# Side-chain swaps in a nanobody against a Spo0E family phosphatase

The target was a Spo0E family sporulation regulatory protein-aspartic acid phosphatase from Metabacillus, possibly just one domain of it.

Target sequence: MNSSISRYSNEKTELINRISSHKNELIAIGLAKGLNHPLTISQSQKLDKLILQYQKLMGMDHETSDQ

Starting nanobody, a 123-residue VHH: QVQLVESGGGLVQAGGSLRLSCAASESISNYDVVGWFRQAPGPEREFVATIFTDTGVLYYRNSVKGRFTISRDNAKNTVYLQMNNMKPEDTAVYYCAALRVLLGRRTRFKWYWGQGTQVTVSS

Here is the predicted structure of the unmutated complex.
């Protein structure tokens, strides 16, 4: 009956886990390479994209042109 | 914001051991990483050992692996650094640190620091 709610909950959980994993990887790279290293910057940008996906799923995305 | 208070620093002979404690004013699980950094005269502050609070994964600077052990006691909101087989190059001010990764349009790192405790290793 509520397969759409179950799928939504699974998508949310999967995004949370991916965000957590990428966050931990970003921290580890930053500790090893420094904050200004290209790998650290690249990983930070990947995390920013995952956060945007999460915000859109939760209806928290705010459309602004300030960035 | 979390307050972090270090203790346990002092003077130790080379080859000796010392244990640092860091008392946090709130749950350390509220932060993404907790751990220890150090600063000797001249060089910038460097990481020593960290705990990833969600996974429990430990991360060490290569020069301290096998000699230093980081641990935590969640009930006491306390992080420890056991330092064994100490060397003169371990001489530094040791800082307890907590990291919160601020998520949003751009990912940002927010660091919280204690006041530091002096560790001196005599030859």
């Amino acid at each position: 009956m509520n397969s759409s709610i179950s799928r939504y909950s699974n998508e949310k959980t999967e995004l949370i886990n991916r965000i957590s994993s990428h966050k931990n990887e970003l921290i580890a790279i930053g500790l090893a390479k420094g904050l200004n290293h290209p790998l650290t910057i690249s990983q930070s940008q990947k995390l920013d994209k995952l956060i945007l996906q999460y915000q859109k799923l939760m209806g928290m995305d705010h459309e602004t042109s300030d960035q | 914001q979390v307050q972090l208070v270090e203790s346990g620093g002092g003077l130790v002979q080379a080859g000796g051991s010392l244990r640092l404690s860091c008392a946090a004013s709130e749950s350390i699980s509220n932060y993404d990483v907790v751990g220890w950094f150090r600063q000797a005269p001249g060089p910038e502050r460097e990481f020593v050992a960290t705990i990833f609070t969600d996974t429990g994964v430990l991360y060490y600077r290569n020069s301290v692996k096998g000699r230093f052990t980081i641990s935590r006691d969640n009930a006491k909101n306390t992080v420890y650094l056991q330092m064994n087989n100490m060397k003169p190059e371990d001489t530094a001010v040791y800082y307890c640190a907590a990291l919160r990764v601020l998520l949003g349009r751009r990912t940002r790192f927010k660091w919280y620091w204690g006041q530091g405790t002096q560790v001196t290793v005599s030859s």

The site was largely helical. It combined a hydrophobic patch (target L26, I27, L31, L47, I51 and the loop residue L35) with polar groups on target S20, K23, N24 and D48. Residues are numbered sequentially along each chain, without an antibody numbering scheme.

All structures and effects on binding came from computational prediction, and none was measured. Each variant was built on and compared with the reference, meaning the best design up to that point. Every swap was in the binder.

## 1. T107P/R108E

In CDR3, T107 lay against target L47 and hydrogen-bonded to target D48 through both side chain and backbone, while R108 had no stable contact. T107P/R108E rendered the binder less potent in the prediction. No reliable pose emerged. Proline cannot donate hydrogen bonds and glutamate reverses the charge, but the two effects could not be separated.

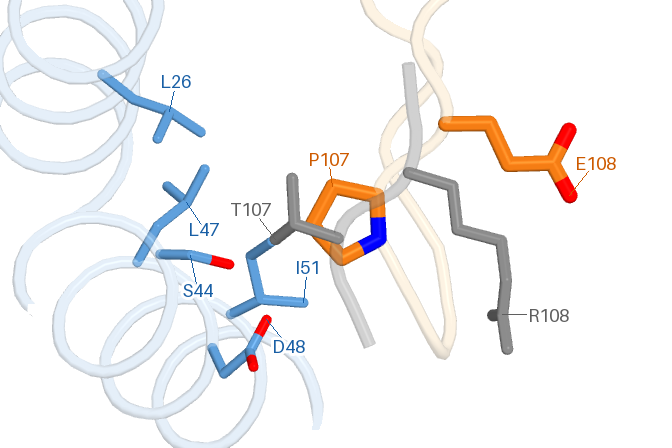
T107P/R108E near target L26, S44, L47 and D48, with old side chains gray, new ones orange and target residues blue. Each close-up shows one of several predicted models, with close polar atoms joined by dashes; only those that persist from model to model count as bonds in the text.

## 2. R100K/T107P/R108E

This variant repeated that pair and added a swap at R100, a CDR3 residue with no lasting target contact. The model estimated that the trio diminished binding. Placement was again uncertain, and the conservative change to lysine did not rescue the pair.

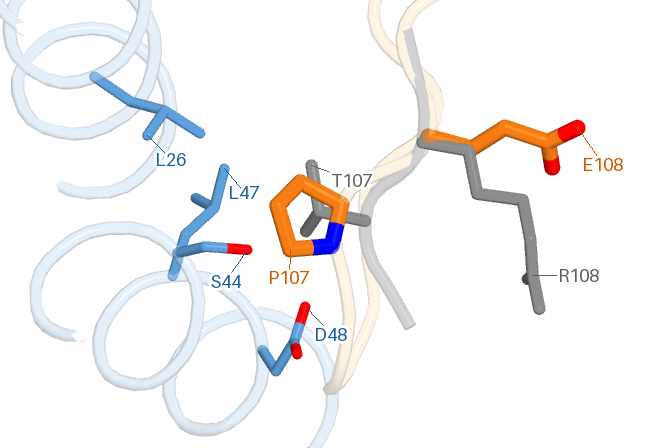
T107P/R108E near target L26, S44, L47 and D48, with the variant overlaid on the earlier design's pose.

## 3. D54S/G104W

D54 in CDR2 hydrogen-bonded to target S20 and N24, and G104 in CDR3 grazed target I51 and Q55. With these swaps, predicted binding went down. The complex could not be modelled with confidence. Serine may have been too short to keep both bonds, or tryptophan too bulky for the loop.

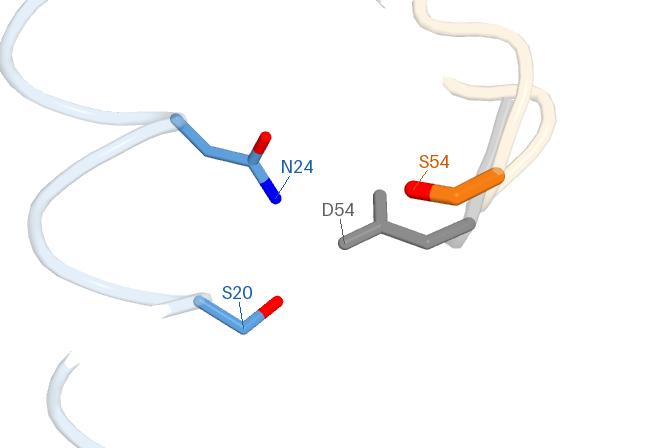
D54S beside target S20 and N24.

## 4. T50Q/R105G

T50 in CDR2 brushed target L31, and R105 in CDR3 came just within reach of target D48, D66 and Q67. The swaps left a binder predicted to be less potent. It had no dependable pose. Losing a positive charge near acidic residues may have mattered, though such faint contacts explained little.

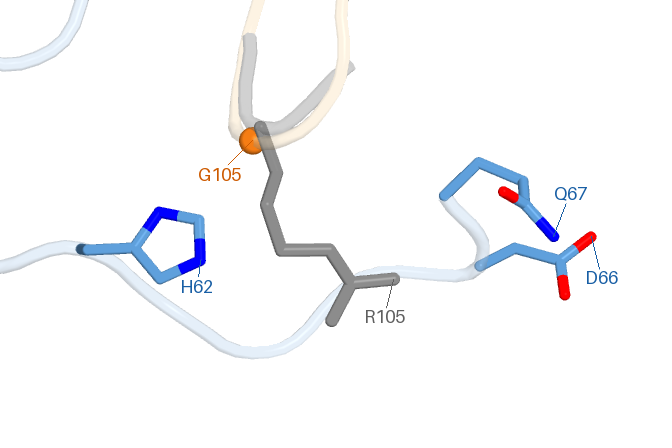
R105G with target H62, D66 and Q67.

## 5. D54P/F109D

D54 bonded to target S20 and N24, while F109 in CDR3 rested on target L26 and L35. By the model's estimate, the pair weakened binding. No convincing complex formed. Proline offered no hydrogen-bonding side chain, and aspartate put a charge where leucines would be expected to prefer a nonpolar partner.

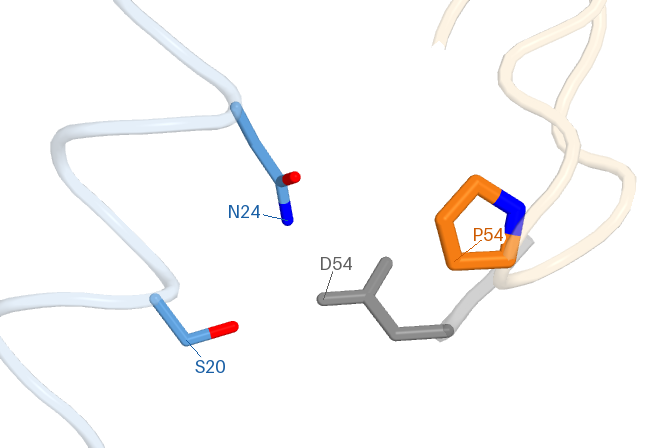
D54P beside target S20 and N24.

## 6. T50F/L99V/F109L

T50 lightly contacted target L31, L99 in CDR3 leaned on target I27, and F109 covered target L26 and L35. Predicted binding fell when all three were swapped. The pose was unreliable. Every new side chain was hydrophobic, which suggested that size and shape mattered too.

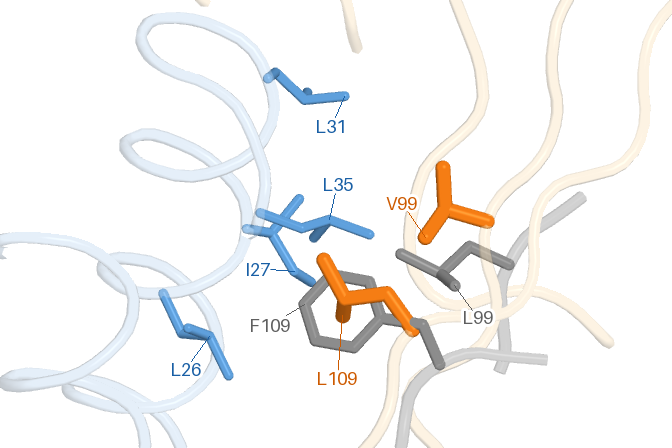
F109L and L99V among target L26, I27, L31 and L35.

## 7. F52L/L99V/R105V

F52 in CDR2 lay across target N24 and I27, L99 also met I27, and R105 skirted the target's acidic residues. This combination made the binder less potent in the model. Its position remained unresolved. Shrinking two side chains around target I27 may have left that residue poorly covered.

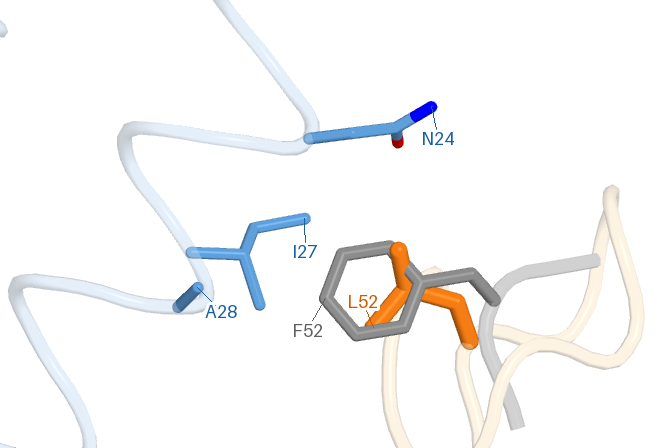
F52L near target N24, I27 and A28.

## 8. F52V/D54Y/Y59W

All three positions were in CDR2, where F52 contacted target N24 and I27, D54 bonded to target S20 and N24, and Y59 sat against target L31. The model estimated reduced binding. It found no trustworthy pose. One smaller and two larger side chains probably disturbed the loop's fit along the helix.

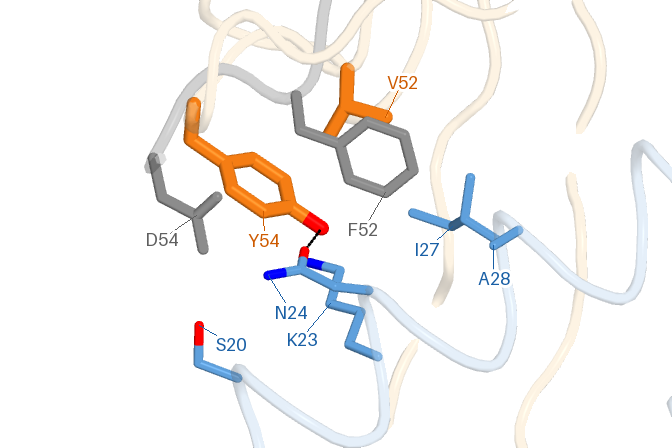
D54Y and F52V near target S20, K23, N24, I27 and A28.

## 9. F52D/T55R/T107I

F52 covered target N24 and I27, T55 in CDR2 just reached N24, and T107 engaged target L47 and D48. With these replaced, computed binding dropped. The geometry was uncertain. Aspartate beside target I27, a long arginine and the loss of the threonine hydroxyl at 107 were all plausible costs.

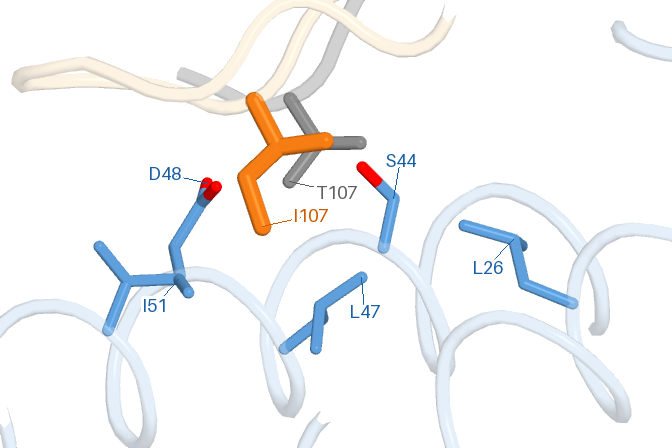
T107I among target L26, S44, L47, D48 and I51.

## 10. L103K/T107V

L103 in CDR3 nestled against target L47 and I51, next to the contacts T107 made with L47 and D48. The swaps rendered the binder less potent, as predicted by the model. No firm pose resulted. Lysine may have suited that nonpolar surface poorly, and valine kept threonine's shape without its hydroxyl.

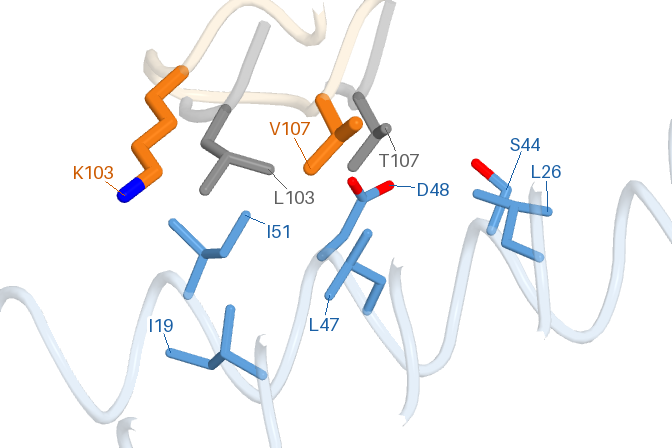
T107V and L103K near target L26, S44, L47, D48 and I51.

## 11. V33G/T107P

V33 in CDR1 touched target I27, and T107 held its contacts with target L47 and D48. The model estimated that V33G/T107P boosted binding greatly, and this variant became the reference.

G33 made no stable contact, and P107 settled against target S44. Elsewhere, binder T55 gained a hydrogen bond to target N24, and binder W111 came to rest on target L31. Removing the valine may have let the binder reseat while proline stiffened CDR3. Proline had also appeared in two weaker variants, both with V33 and E108, so its effect seemed to depend on context. The threonine's bonds to target D48 were evidently dispensable here.

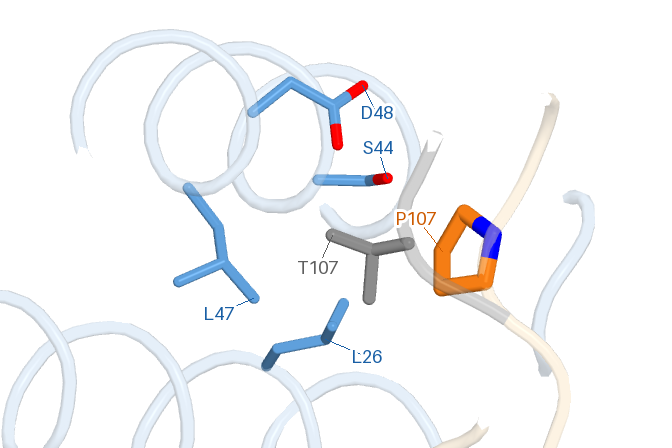
T107P near target L26, S44, L47 and D48.

## 12. T55V/F109M

In the new reference, T55 hydrogen-bonded to target N24, and F109 lay on target L26 and L35. When both were swapped, predicted binding went down sharply. The pose was no longer reliable. Valine could not supply that hydrogen bond, and flexible methionine may have been a poor substitute for a flat ring.

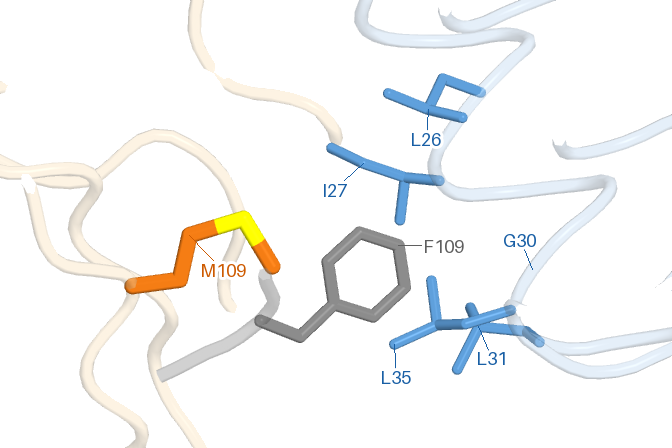
F109M near target L26, I27, G30, L31 and L35, with the variant overlaid on the earlier design's pose.

## 13. I28T/R100K/R108E

Neither I28 in CDR1 nor R100 and R108 in CDR3 had a persistent target contact. The three swaps rendered the binder more potent in the prediction, and all were carried forward.

T28 and K100 stayed clear of the target, while E108 brushed target L35. Binder L103 traded target I51 for L47, F37 lost target L31, and V101 lost target K23. These contacts did not explain the gain. Notably, K100, P107 and E108 had fared worse together in variant 2, which lacked G33 and T28.

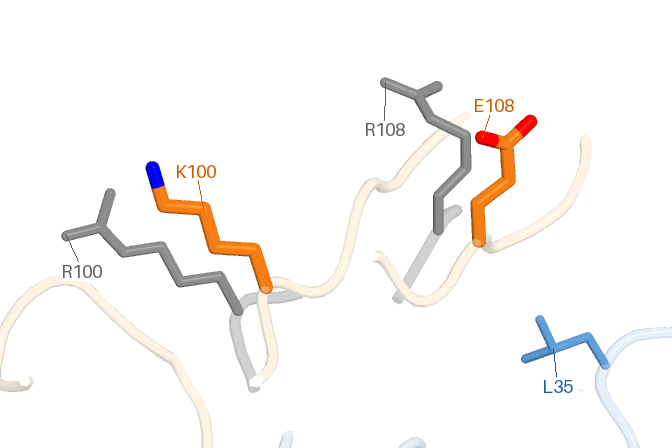
R108E and R100K, with target L35.

## 14. D32N/F109A

D32 in CDR1 lay against target K23 and formed a salt bridge with it, while F109 now contacted target I27, G30 and L35. The model estimated that the pair severely diminished binding. No credible pose remained. Asparagine removed the charge and alanine removed the ring, and either could have accounted for the loss.

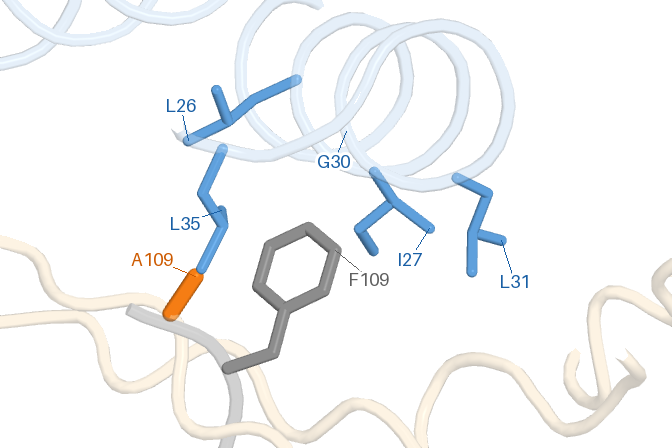
F109A among target L26, I27, G30, L31 and L35.

## 15. G104N/W111F

In CDR3, G104 grazed target D48 and W111 pressed against target L31. With G104N/W111F, predicted binding went up, and the variant became the reference.

N104 had no steady partner, and F111 met target L31 only lightly. However, framework residue F37 regained target L31, and binder V101 regained target K23. Binder Y59 left target L31 and hydrogen-bonded to the backbone of target A28. The smaller ring at 111 may have allowed this repacking, though neither swap was tested alone.

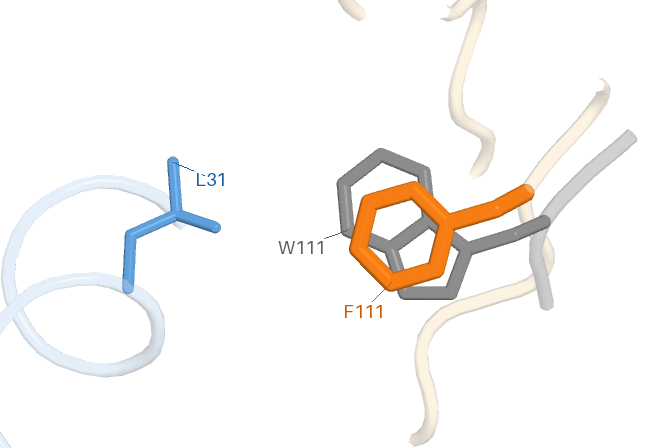
W111F beside target L31.

## 16. P107I/F109V

P107 sat among target L26, L35, I41 and S44, and F109 spanned target I27, G30, L31 and L35. These swaps made the binder far less potent in the model.

I107 kept only target L26 and S44, and V109 made just a glancing contact with target L35. Binder L103 picked up target I51, which did not make up the difference. The likely cause was lost coverage of the hydrophobic surface around target L35.

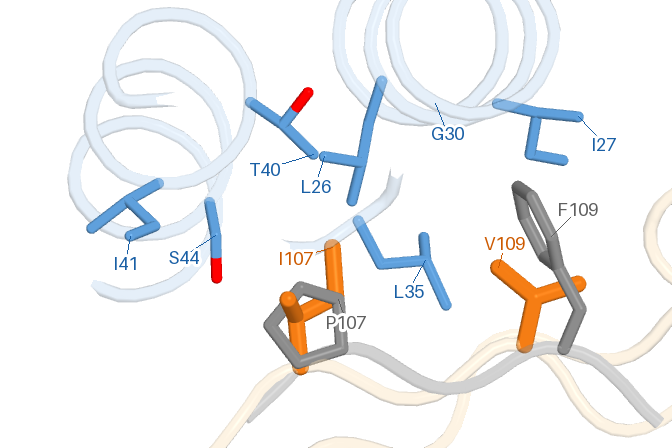
P107I and F109V near target L26, I27, L35, I41 and S44.

## 17. T55L/P107M

T55 both touched and hydrogen-bonded to target N24, while P107 contacted target L26, L35, I41 and S44. The model estimated a steep loss of binding. It could not place the binder with confidence. Leucine lacked a hydroxyl and methionine lacked proline's backbone constraint, so either or both may have been responsible.

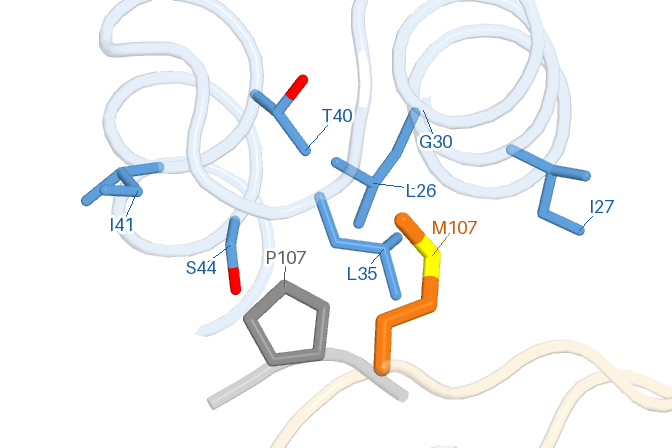
P107M near target L26, L35, I41 and S44.

## The best design and the target's preferences

Variant 15 was the best overall, carrying I28T/V33G/R100K/G104N/T107P/R108E/W111F. It was predicted to bind far better than the starting nanobody, with a confidently modelled interface.

Final sequence: QVQLVESGGGLVQAGGSLRLSCAASESTSNYDGVGWFRQAPGPEREFVATIFTDTGVLYYRNSVKGRFTISRDNAKNTVYLQMNNMKPEDTAVYYCAALKVLLNRRPEFKFYWGQGTQVTVSS

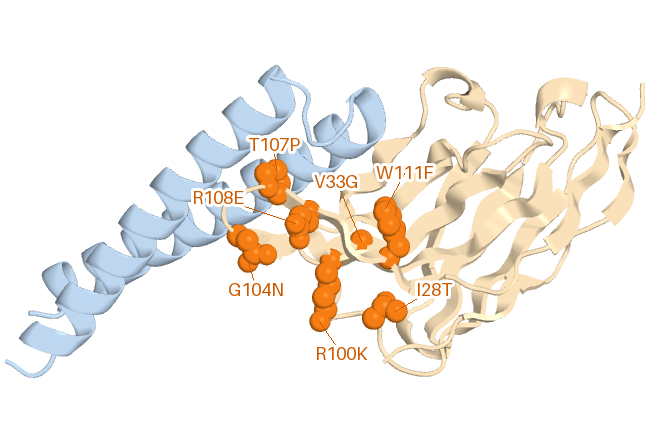
The final complex, with the target pale blue, the binder pale orange and side chains that differ from the start shown as orange spheres.

The predictions favored close nonpolar coverage of the target's hydrophobic patch. Binder F109 spanned target I27, G30, L31 and L35, and P107 fitted among target L26, L35, I41 and S44. Binder F52, L99 and V101 surrounded target I27, framework F37 and F47 covered target L31, and L103 met target L47. Proline at 107 was favored in designs that also had glycine at 33.

At the polar edge, the predictions favored short acidic or hydroxyl side chains. Binder D32 and D54 both formed salt bridges with target K23, D54 bonded to target S20 and N24, and T55 also bonded to N24. Further hydrogen bonds ran from binder Y59 to the backbone of target A28 and from binder R106 to target N36.

Every variant that replaced F109, F52, D54 or T55 was predicted to bind worse, as were those that changed D32, L99, L103 or P107. Because swaps always came in groups, these were warnings rather than isolated effects. The predictions argued against shrinking the rings at 52 and 109, placing charges against the hydrophobic patch, or removing the polar partners of target K23 and N24.